A binder for Immunity protein 74, from Bacillota, has to satisfy a chemically mixed site. Strands and a stretch of helix lie beside loops rich in glycine, serine and asparagine, so nonpolar side chains sit among polar groups that give up water when covered. The problem is to bury the former while finding hydrogen-bond partners for the latter.

The target sequence, possibly a single domain of the protein, is: MKITGGSNYIKFDLENGYVLKANGEMLVGNKFAVYRDSMKFWEAPHQNEEITEAQIIDIIEKVKRNTSNGTVQILFD

The starting binder, a nanobody of 124 residues, is: QVQLVESGGGSVQAGGSLRLSCAASGSISSLLTLAWFRQAPGKGREGVAVIVNGKTTYDAVKGRFTISQDNAKNTLYLQMNSLKPEDTAMYYCAASDQFILLEGPIPADNFQYWGQGTQVTVSS

Structure prediction before any mutation:
């Protein structure tokens, strides 16, 4: 999974054709807070599919597996 | 509109050292991902070292190269030690205005700003 982001957004690229863009904010201390209620819709070409709770949980668990000494720590509210 | 210009390349014998510099025209501290890439003849661009949000290095050469940034001088560095003939390549400074988190090497297409490159040649 590839994660990219800026000051107020984050993208979770599952590297299978699915990318989720969510809102959030960069925090002090090399952290990014994800607004979990913004995790709703895939980017094109899957924009008509709503992400499921099971898919949200899977993304969160993949992020936790990838968070050893990361340069940006991802937090879910 | 960030411009990047590399310097410090040249010829050196195996076992030697070089320090590459990358001068930026804009504030380097506002760029969330900074990297050095290299390209040997007939090969694609390979990520060598990466800084994300001022931290973390990707090290393709097992501790022989060290990436660093000096925000006061607006410059990115690559310290290259214990050079080998297989390190011969064109070396590129690259940057993105996004943080990029990926296990393993970050692909070149994630970077928006590139220098012209500086040649490093290591002779046996």
């Amino acid at each position: 999974m590839k994660i990219t982001g800026g000051s107020n957004y984050i993208k979770f690229d599952l590297e299978n054709g699915y990318v989720l863009k969510a809102n959030g904010e960069m925090l002090v201390g090399n952290k990014f807070a994800v607004y979990r209620d913004s995790m709703k819709f895939w980017e094109a070409p899957h924009q008509n599919e709503e992400i499921t709770e099971a898919q949200i949980i899977d993304i969160i668990e993949k992020v936790k597996r990838n968070t050893s000494n990361g340069t940006v720590q991802i937090l879910f509210d | 509109q960030v411009q990047l210009v590399e310097s410090g390349g040249g010829s050196v014998q195996a076992g030697g050292s070089l320090r590459l510099s990358c001068a930026a025209s804009g504030s380097i501290s506002s760029l969330l991902t900074l990297a050095w890439f290299r390209q040997a003849p007939g090969k694609g661009r390979e990520g060598v070292a990466v800084i994300v949000n001022g931290k973390t290095t990707y090290d393709a050469v097992k501790g022989r190269f060290t990436i660093s940034q000096d925000n006061a001088k607006n410059t990115l560095y690559l310290q290259m030690n214990s050079l080998k003939p297989e390190d011969t390549a064109m070396y590129y400074c690259a940057a993105s205005d996004q943080f990029i988190l990926l296990e393993g090497p970050i692909p070149a297409d994630n970077f928006q700003y590139w220098g012209q490159g500086t040649q490093v040649t290591v002779s046996s």

All structures and binding outcomes here are computed predictions, not measurements. Numbering runs sequentially along each chain, without an antibody scheme, and CDR1, CDR2 and CDR3 are the nanobody's binding loops. Every mutation is in the binder, and each variant is built on and compared with the incumbent, the best design up to that point.

What does Q98S do in CDR3?

Result: The variant is predicted to bind more weakly. Q98 rests against target G5 and hydrogen-bonds to target Y9. The shorter serine keeps that bond but leaves G5, and binder K55 loses contact with target T71. Keeping the bond is apparently not enough, although it is unclear which loss matters.

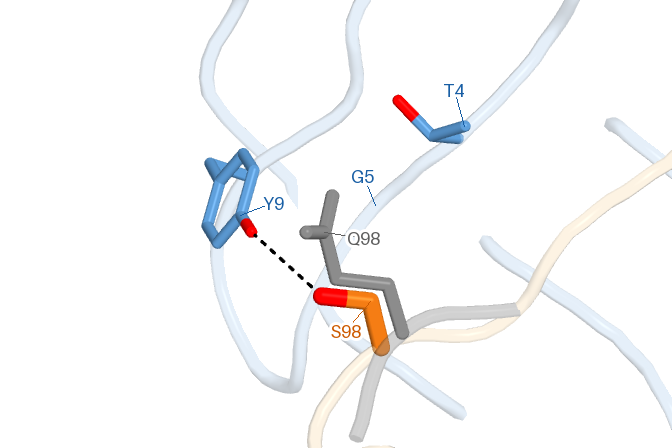
Q98S beside target T4, G5 and Y9, with the old side chain in gray, the new one in orange and target residues in blue. Here and below, any dashes link polar atoms that lie close in one sampled model; the text counts only contacts that most of the models share.

How does T56E fare in CDR2?

Result: No real change in binding is expected. Threonine only grazes target T71, and glutamate does the same. The position seems too peripheral for the added length and charge to matter, and T56 stays.

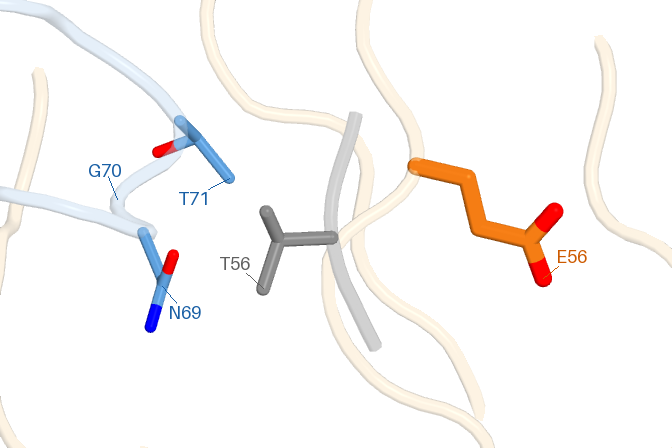
T56E with target N69, G70 and T71.

What happens with N53S, also in CDR2?

Result: It ranks level with the incumbent. N53 hydrogen-bonds to target N30 and touches target V72. Serine gives up V72 but bonds to N30 through its own backbone, which may be an adequate substitute in this arrangement of the loop. N53 is retained.

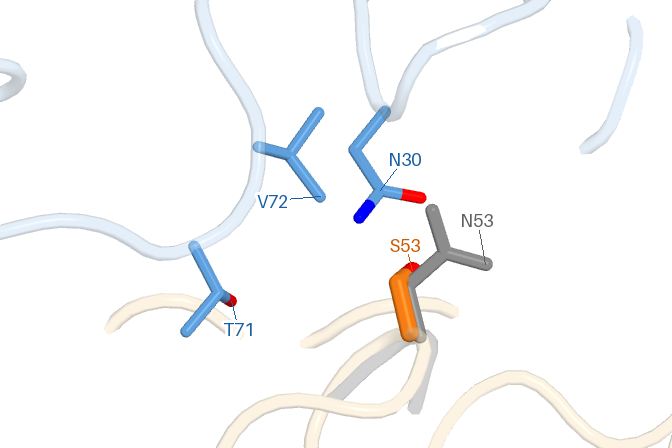
N53S near target N30, T71 and V72.

What is the effect of F99L in CDR3?

Result: It is predicted to diminish binding sharply. F99 nestles among target T4, G5, I10, M26, F32 and V72, while its backbone hydrogen-bonds to that of G5. With leucine, no reliable bound arrangement emerges. Leucine is nonpolar too, so the likely shortfall is the size and flat shape of the ring.

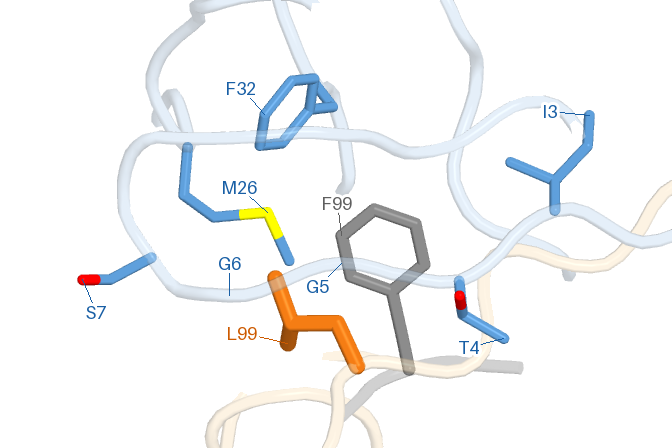
F99L among target I3, T4, G5, G6, S7, M26 and F32.

How does Q98E compare?

Result: This mutation is expected to help, and the variant becomes the incumbent. Glutamate preserves the contact with target G5 and the hydrogen bond to target Y9, and also lies against target T4 and Y9. It has nearly the shape of glutamine but carries a negative charge. A closer fit may contribute, though the contacts do not reveal what the charge adds.

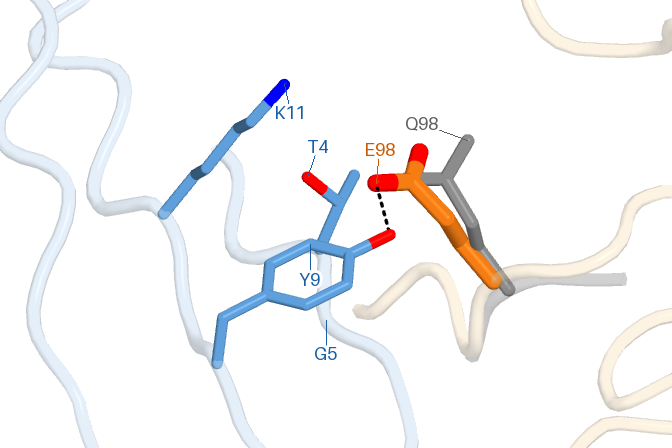
Q98E with target T4, G5, Y9 and K11.

What comes of E98D+F99T?

Result: The pair ranks far lower, and the variant cannot be placed on the target with confidence. Aspartate shortens the side chain that reaches target Y9, while threonine puts a small, partly polar group where the ring meets target I10, M26 and F32. Given F99L, losing the ring is a plausible cause, but the mutations are not separated here. Both are dropped.

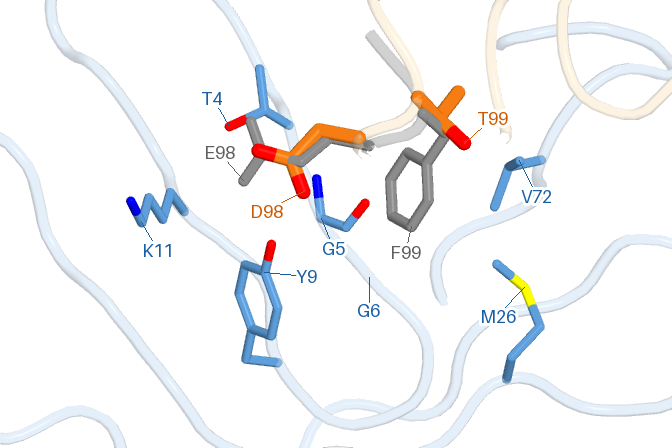
E98D+F99T, laid onto the earlier design's pose, with target T4, G5, G6, Y9, K11, M26 and V72.

What does I100F do further along CDR3?

Result: Predicted binding is essentially unchanged. Isoleucine and phenylalanine both lean on target T4, and the larger ring finds no new partner. Binder E98 loses its own contact with T4 at no apparent net cost. I100 stays.

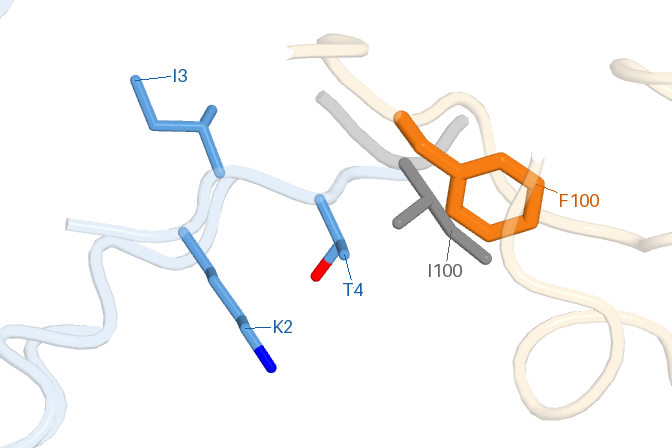
I100F beside target K2, I3 and T4.

How does V52L fare in CDR2?

Result: It is expected to hurt. Valine touches target T71, whereas the longer leucine reaches target V72 instead. Meanwhile binder F99 loses V72 and binder E98 loses target T4. Leucine may be intruding on space that F99 uses, so that an extra carbon in one loop disturbs the fit of another.

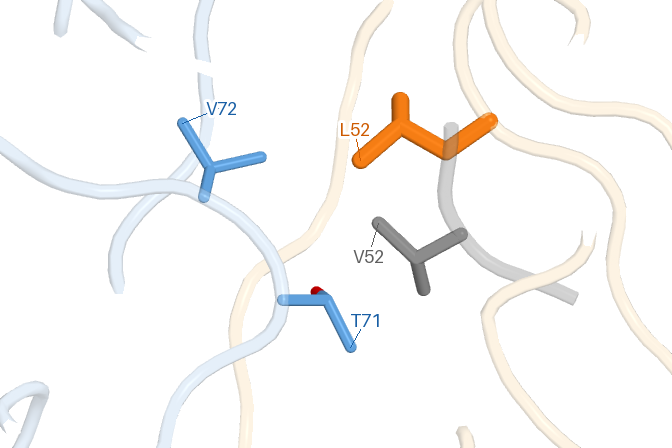
V52L with target T71 and V72.

What happens with K55Y in the same loop?

Result: The model predicts weaker binding. In the incumbent, lysine lies against target T71. Tyrosine meets target N30 instead, and binder N110 gains a hydrogen bond to target K2. A rigid ring may suit this polar loop surface less well than a flexible, charged chain, though the contacts alone do not settle it.

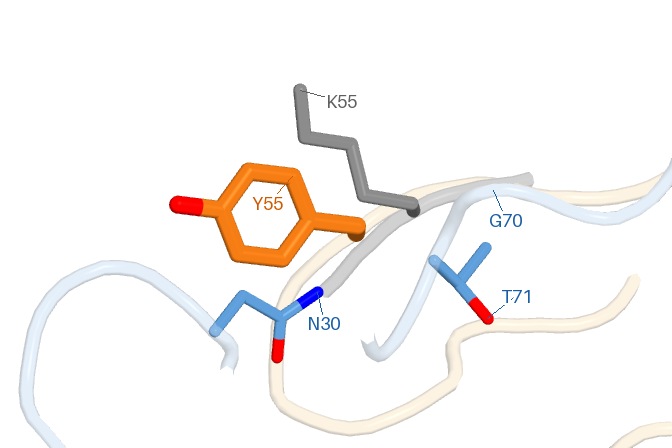
K55Y near target N30, G70 and T71.

What is the effect of L101Y+N110F, both in CDR3?

Result: Together they are predicted to boost binding, and both are carried forward. L101 pairs its backbone with that of target I3 and touches target I3, V72 and I74. Tyrosine keeps the pairing and the contacts with I3 and I74, but trades V72 for target N66 and G70. A ring tipped with a hydroxyl plausibly suits this boundary between nonpolar and polar surface. N110 only brushes target K2, and F110 has no lasting contact.

CDR2 also shifts. Binder V52 moves from target T71 to N30, and binder N53 exchanges its hydrogen bond to N30 for one to the backbone of target L27, also touching target M26. Binder E98 leaves target T4. Y101 is the more visible contributor, but neither mutation is tested alone, so the credit belongs to the pair.

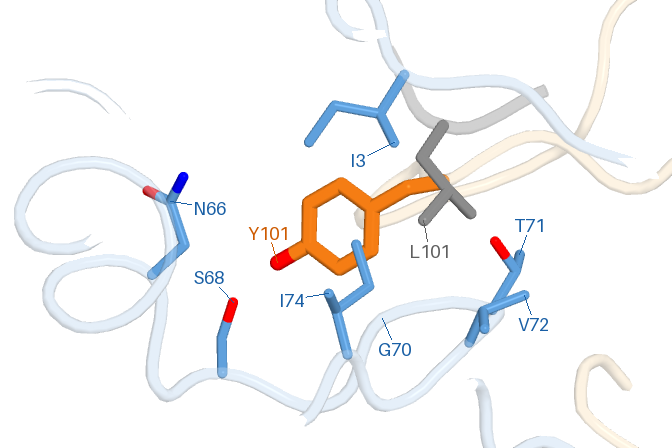
L101Y among target I3, N66, S68, G70, T71, V72 and I74.

How does L32F in CDR1 compare?

Result: The variant ranks lower. Leucine touches target G6, and phenylalanine extends to target S7 and M26 as well. However, binder N53 loses M26 and its bond to the target L27 backbone, and both it and binder V52 now hydrogen-bond to target N30. The ring may displace N53 from M26, gaining surface at a neighbor's expense.

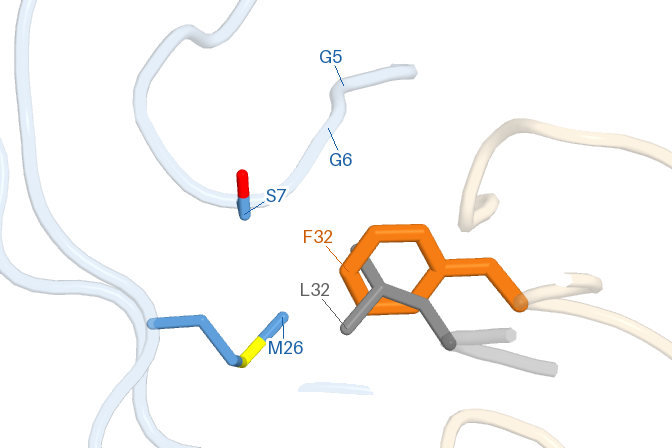
L32F with target G5, G6, S7 and M26.

What comes of K55S+G104T, in CDR2 and CDR3 respectively?

Result: Binding is predicted to weaken. K55 now lies along target G29 and N30, and serine replaces those contacts with a hydrogen bond to N30, which binder V52 and T57 no longer touch. G104 skims target T71, while T104 makes no consistent contact. Binder L102 loses its backbone hydrogen bond with T71 and meets target N69 and G70, and binder Y101 gains target V72. Shortening the lysine or stiffening the loop by replacing glycine could each be responsible.

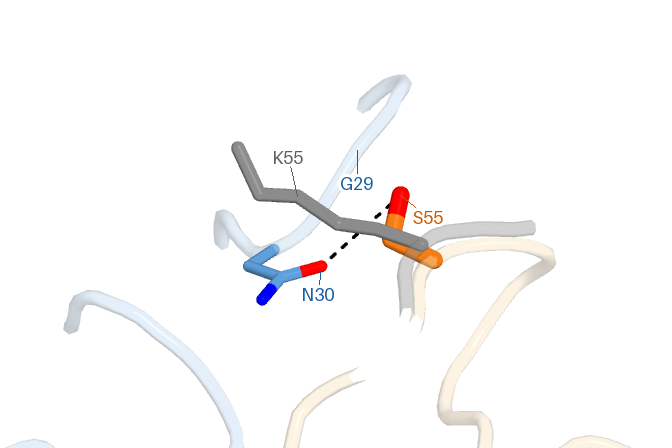
K55S beside target G29 and N30.

What does F99Y do?

Result: It is predicted to bind much more weakly. Tyrosine keeps the backbone bond to target G5 and most of the ring's neighbors, but loses target I10 and gains target G6. Binder N53 also leaves target M26 and L27 for N30, and binder V52 loses N30. The added hydroxyl probably fits poorly in a snug, nonpolar pocket, where it would shed water without a good partner.

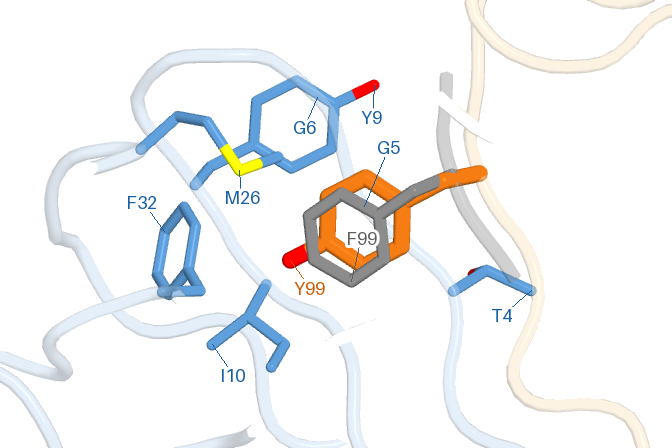
F99Y among target T4, G5, G6, Y9, I10, M26 and F32.

How does E98Y fare?

Result: It ranks alongside the incumbent, and E98 stays. Glutamate touches target G5 and hydrogen-bonds to target Y9, whereas tyrosine has only glancing contact with either. Neither that bond nor the negative charge appears indispensable, then. The contacts do not explain why tyrosine holds its own when serine falls behind.

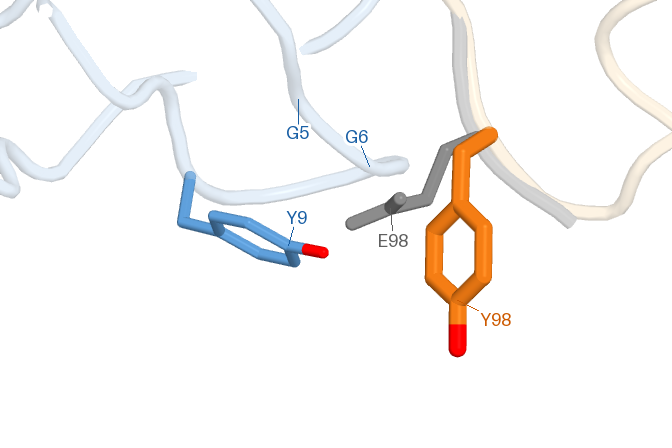
E98Y near target G5, G6 and Y9.

What happens with N53T?

Result: This mutation is expected to hurt. In the incumbent, N53 touches target M26 and hydrogen-bonds to the backbone of target L27 and G29. Threonine keeps M26 but bonds to target N30 instead. Nearby, binder V52 trades its packing against N30 for a backbone bond to it and a contact with target T71, binder K55 loses G29, and binder T57 loses N30. The short, branched side chain probably cannot replace the amide's backbone bonds. The neutral N53S comes before those bonds form, which could explain the difference.

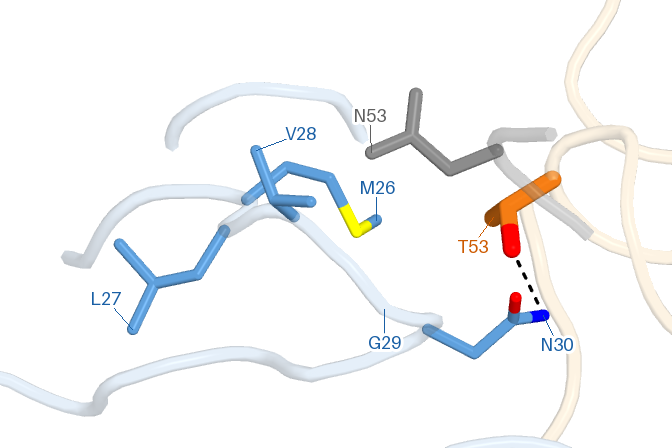
N53T with target M26, L27, V28, G29 and N30.

What is the effect of T57V in CDR2?

Result: The variant is predicted to bind more tightly and takes over as incumbent. Both side chains lie against target N30 and T71, so the contacts offer no explanation. Valine has threonine's shape with a methyl in place of the hydroxyl. One possibility is that covering this hydroxyl, which has no hydrogen bond to the target, carries a cost that valine avoids.

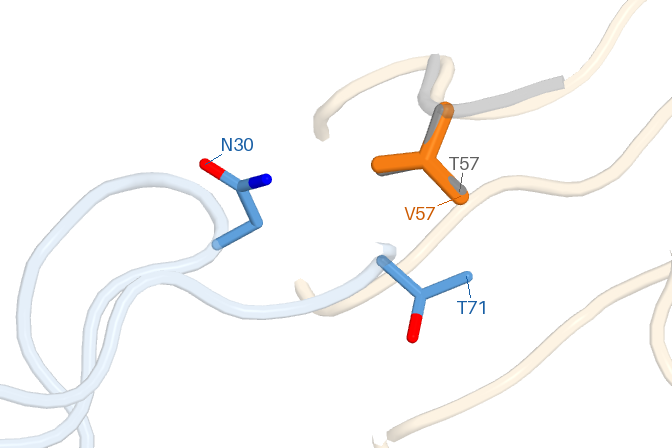
T57V beside target N30 and T71.

How does F99K compare?

Result: It ranks far below the incumbent. The ring's contacts with target I10, M26, F32 and V72 give way to no dependable binding geometry at all. Lysine is long but narrow, and its positive tip would presumably be costly to bury among these nonpolar residues.

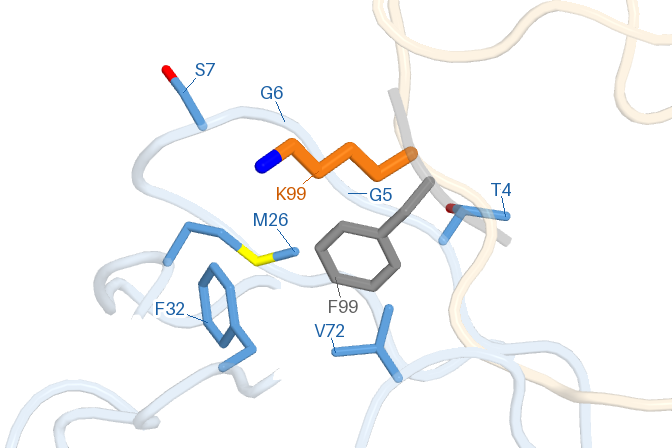
F99K among target T4, G5, G6, S7, M26, F32 and V72.

What comes of F99E?

Result: A large loss of binding is predicted. Where phenylalanine sits against target I10, M26 and F32, glutamate leaves the complex without a trustworthy structure. A carboxylate holds water strongly and cannot fill the ring's space. With both charges faring badly, the pocket seems to need nonpolar bulk, and F99 stays.

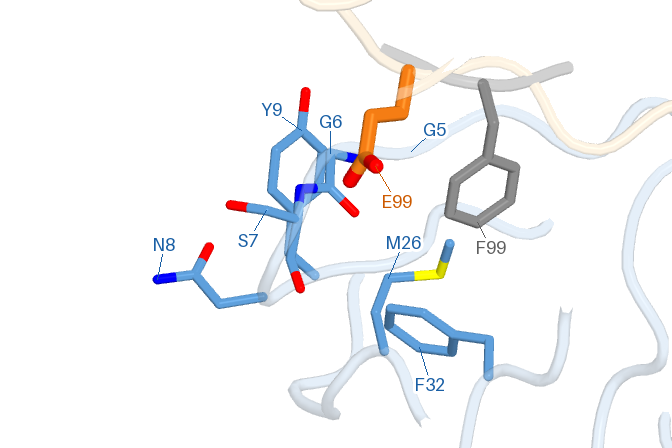
F99E with target G5, G6, S7, N8, Y9, M26 and F32.

The best design overall carries T57V+Q98E+L101Y+N110F. It ranks far higher than the start, and its interface is predicted with confidence.

Its sequence is: QVQLVESGGGSVQAGGSLRLSCAASGSISSLLTLAWFRQAPGKGREGVAVIVNGKTVYDAVKGRFTISQDNAKNTLYLQMNSLKPEDTAMYYCAASDEFIYLEGPIPADFFQYWGQGTQVTVSS

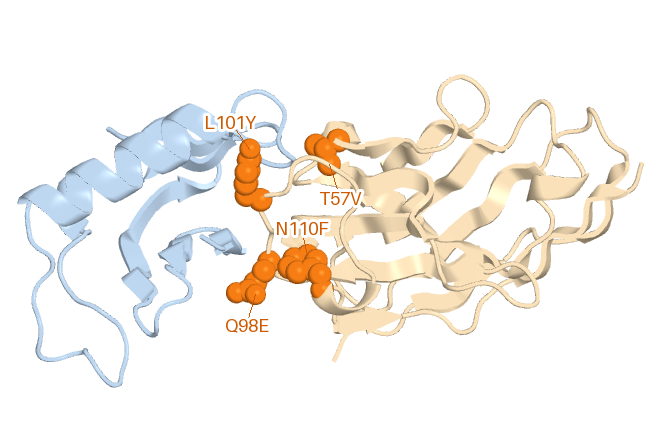
The whole final complex, with the target in pale blue, the binder in pale orange and the side chains that differ from the start as orange spheres.

For this target, the predictions favor a binder anchored by phenylalanine at position 99, against target I10, M26, F32 and V72. Around it, CDR3 makes backbone hydrogen bonds from F99 to target G5, Y101 to target I3 and L102 to target T71. Tyrosine at 101, favored in combination with F110, also bonds to the backbone of target N66 and T67. Beside target Y9, position 98 does best with glutamate or tyrosine.

In CDR2, the predictions favor compact valines at 52 and 57, asparagine at 53 to meet the backbone of target L27 and G29, and lysine at 55 along target G29 and N30. Positions 56 and 100 tolerate the substitutions tried. They argue against extra bulk at binder positions 32 and 52, threonine at 53, tyrosine at 55 and serine at 98, and most strongly against a smaller, hydroxyl-bearing or charged side chain at 99.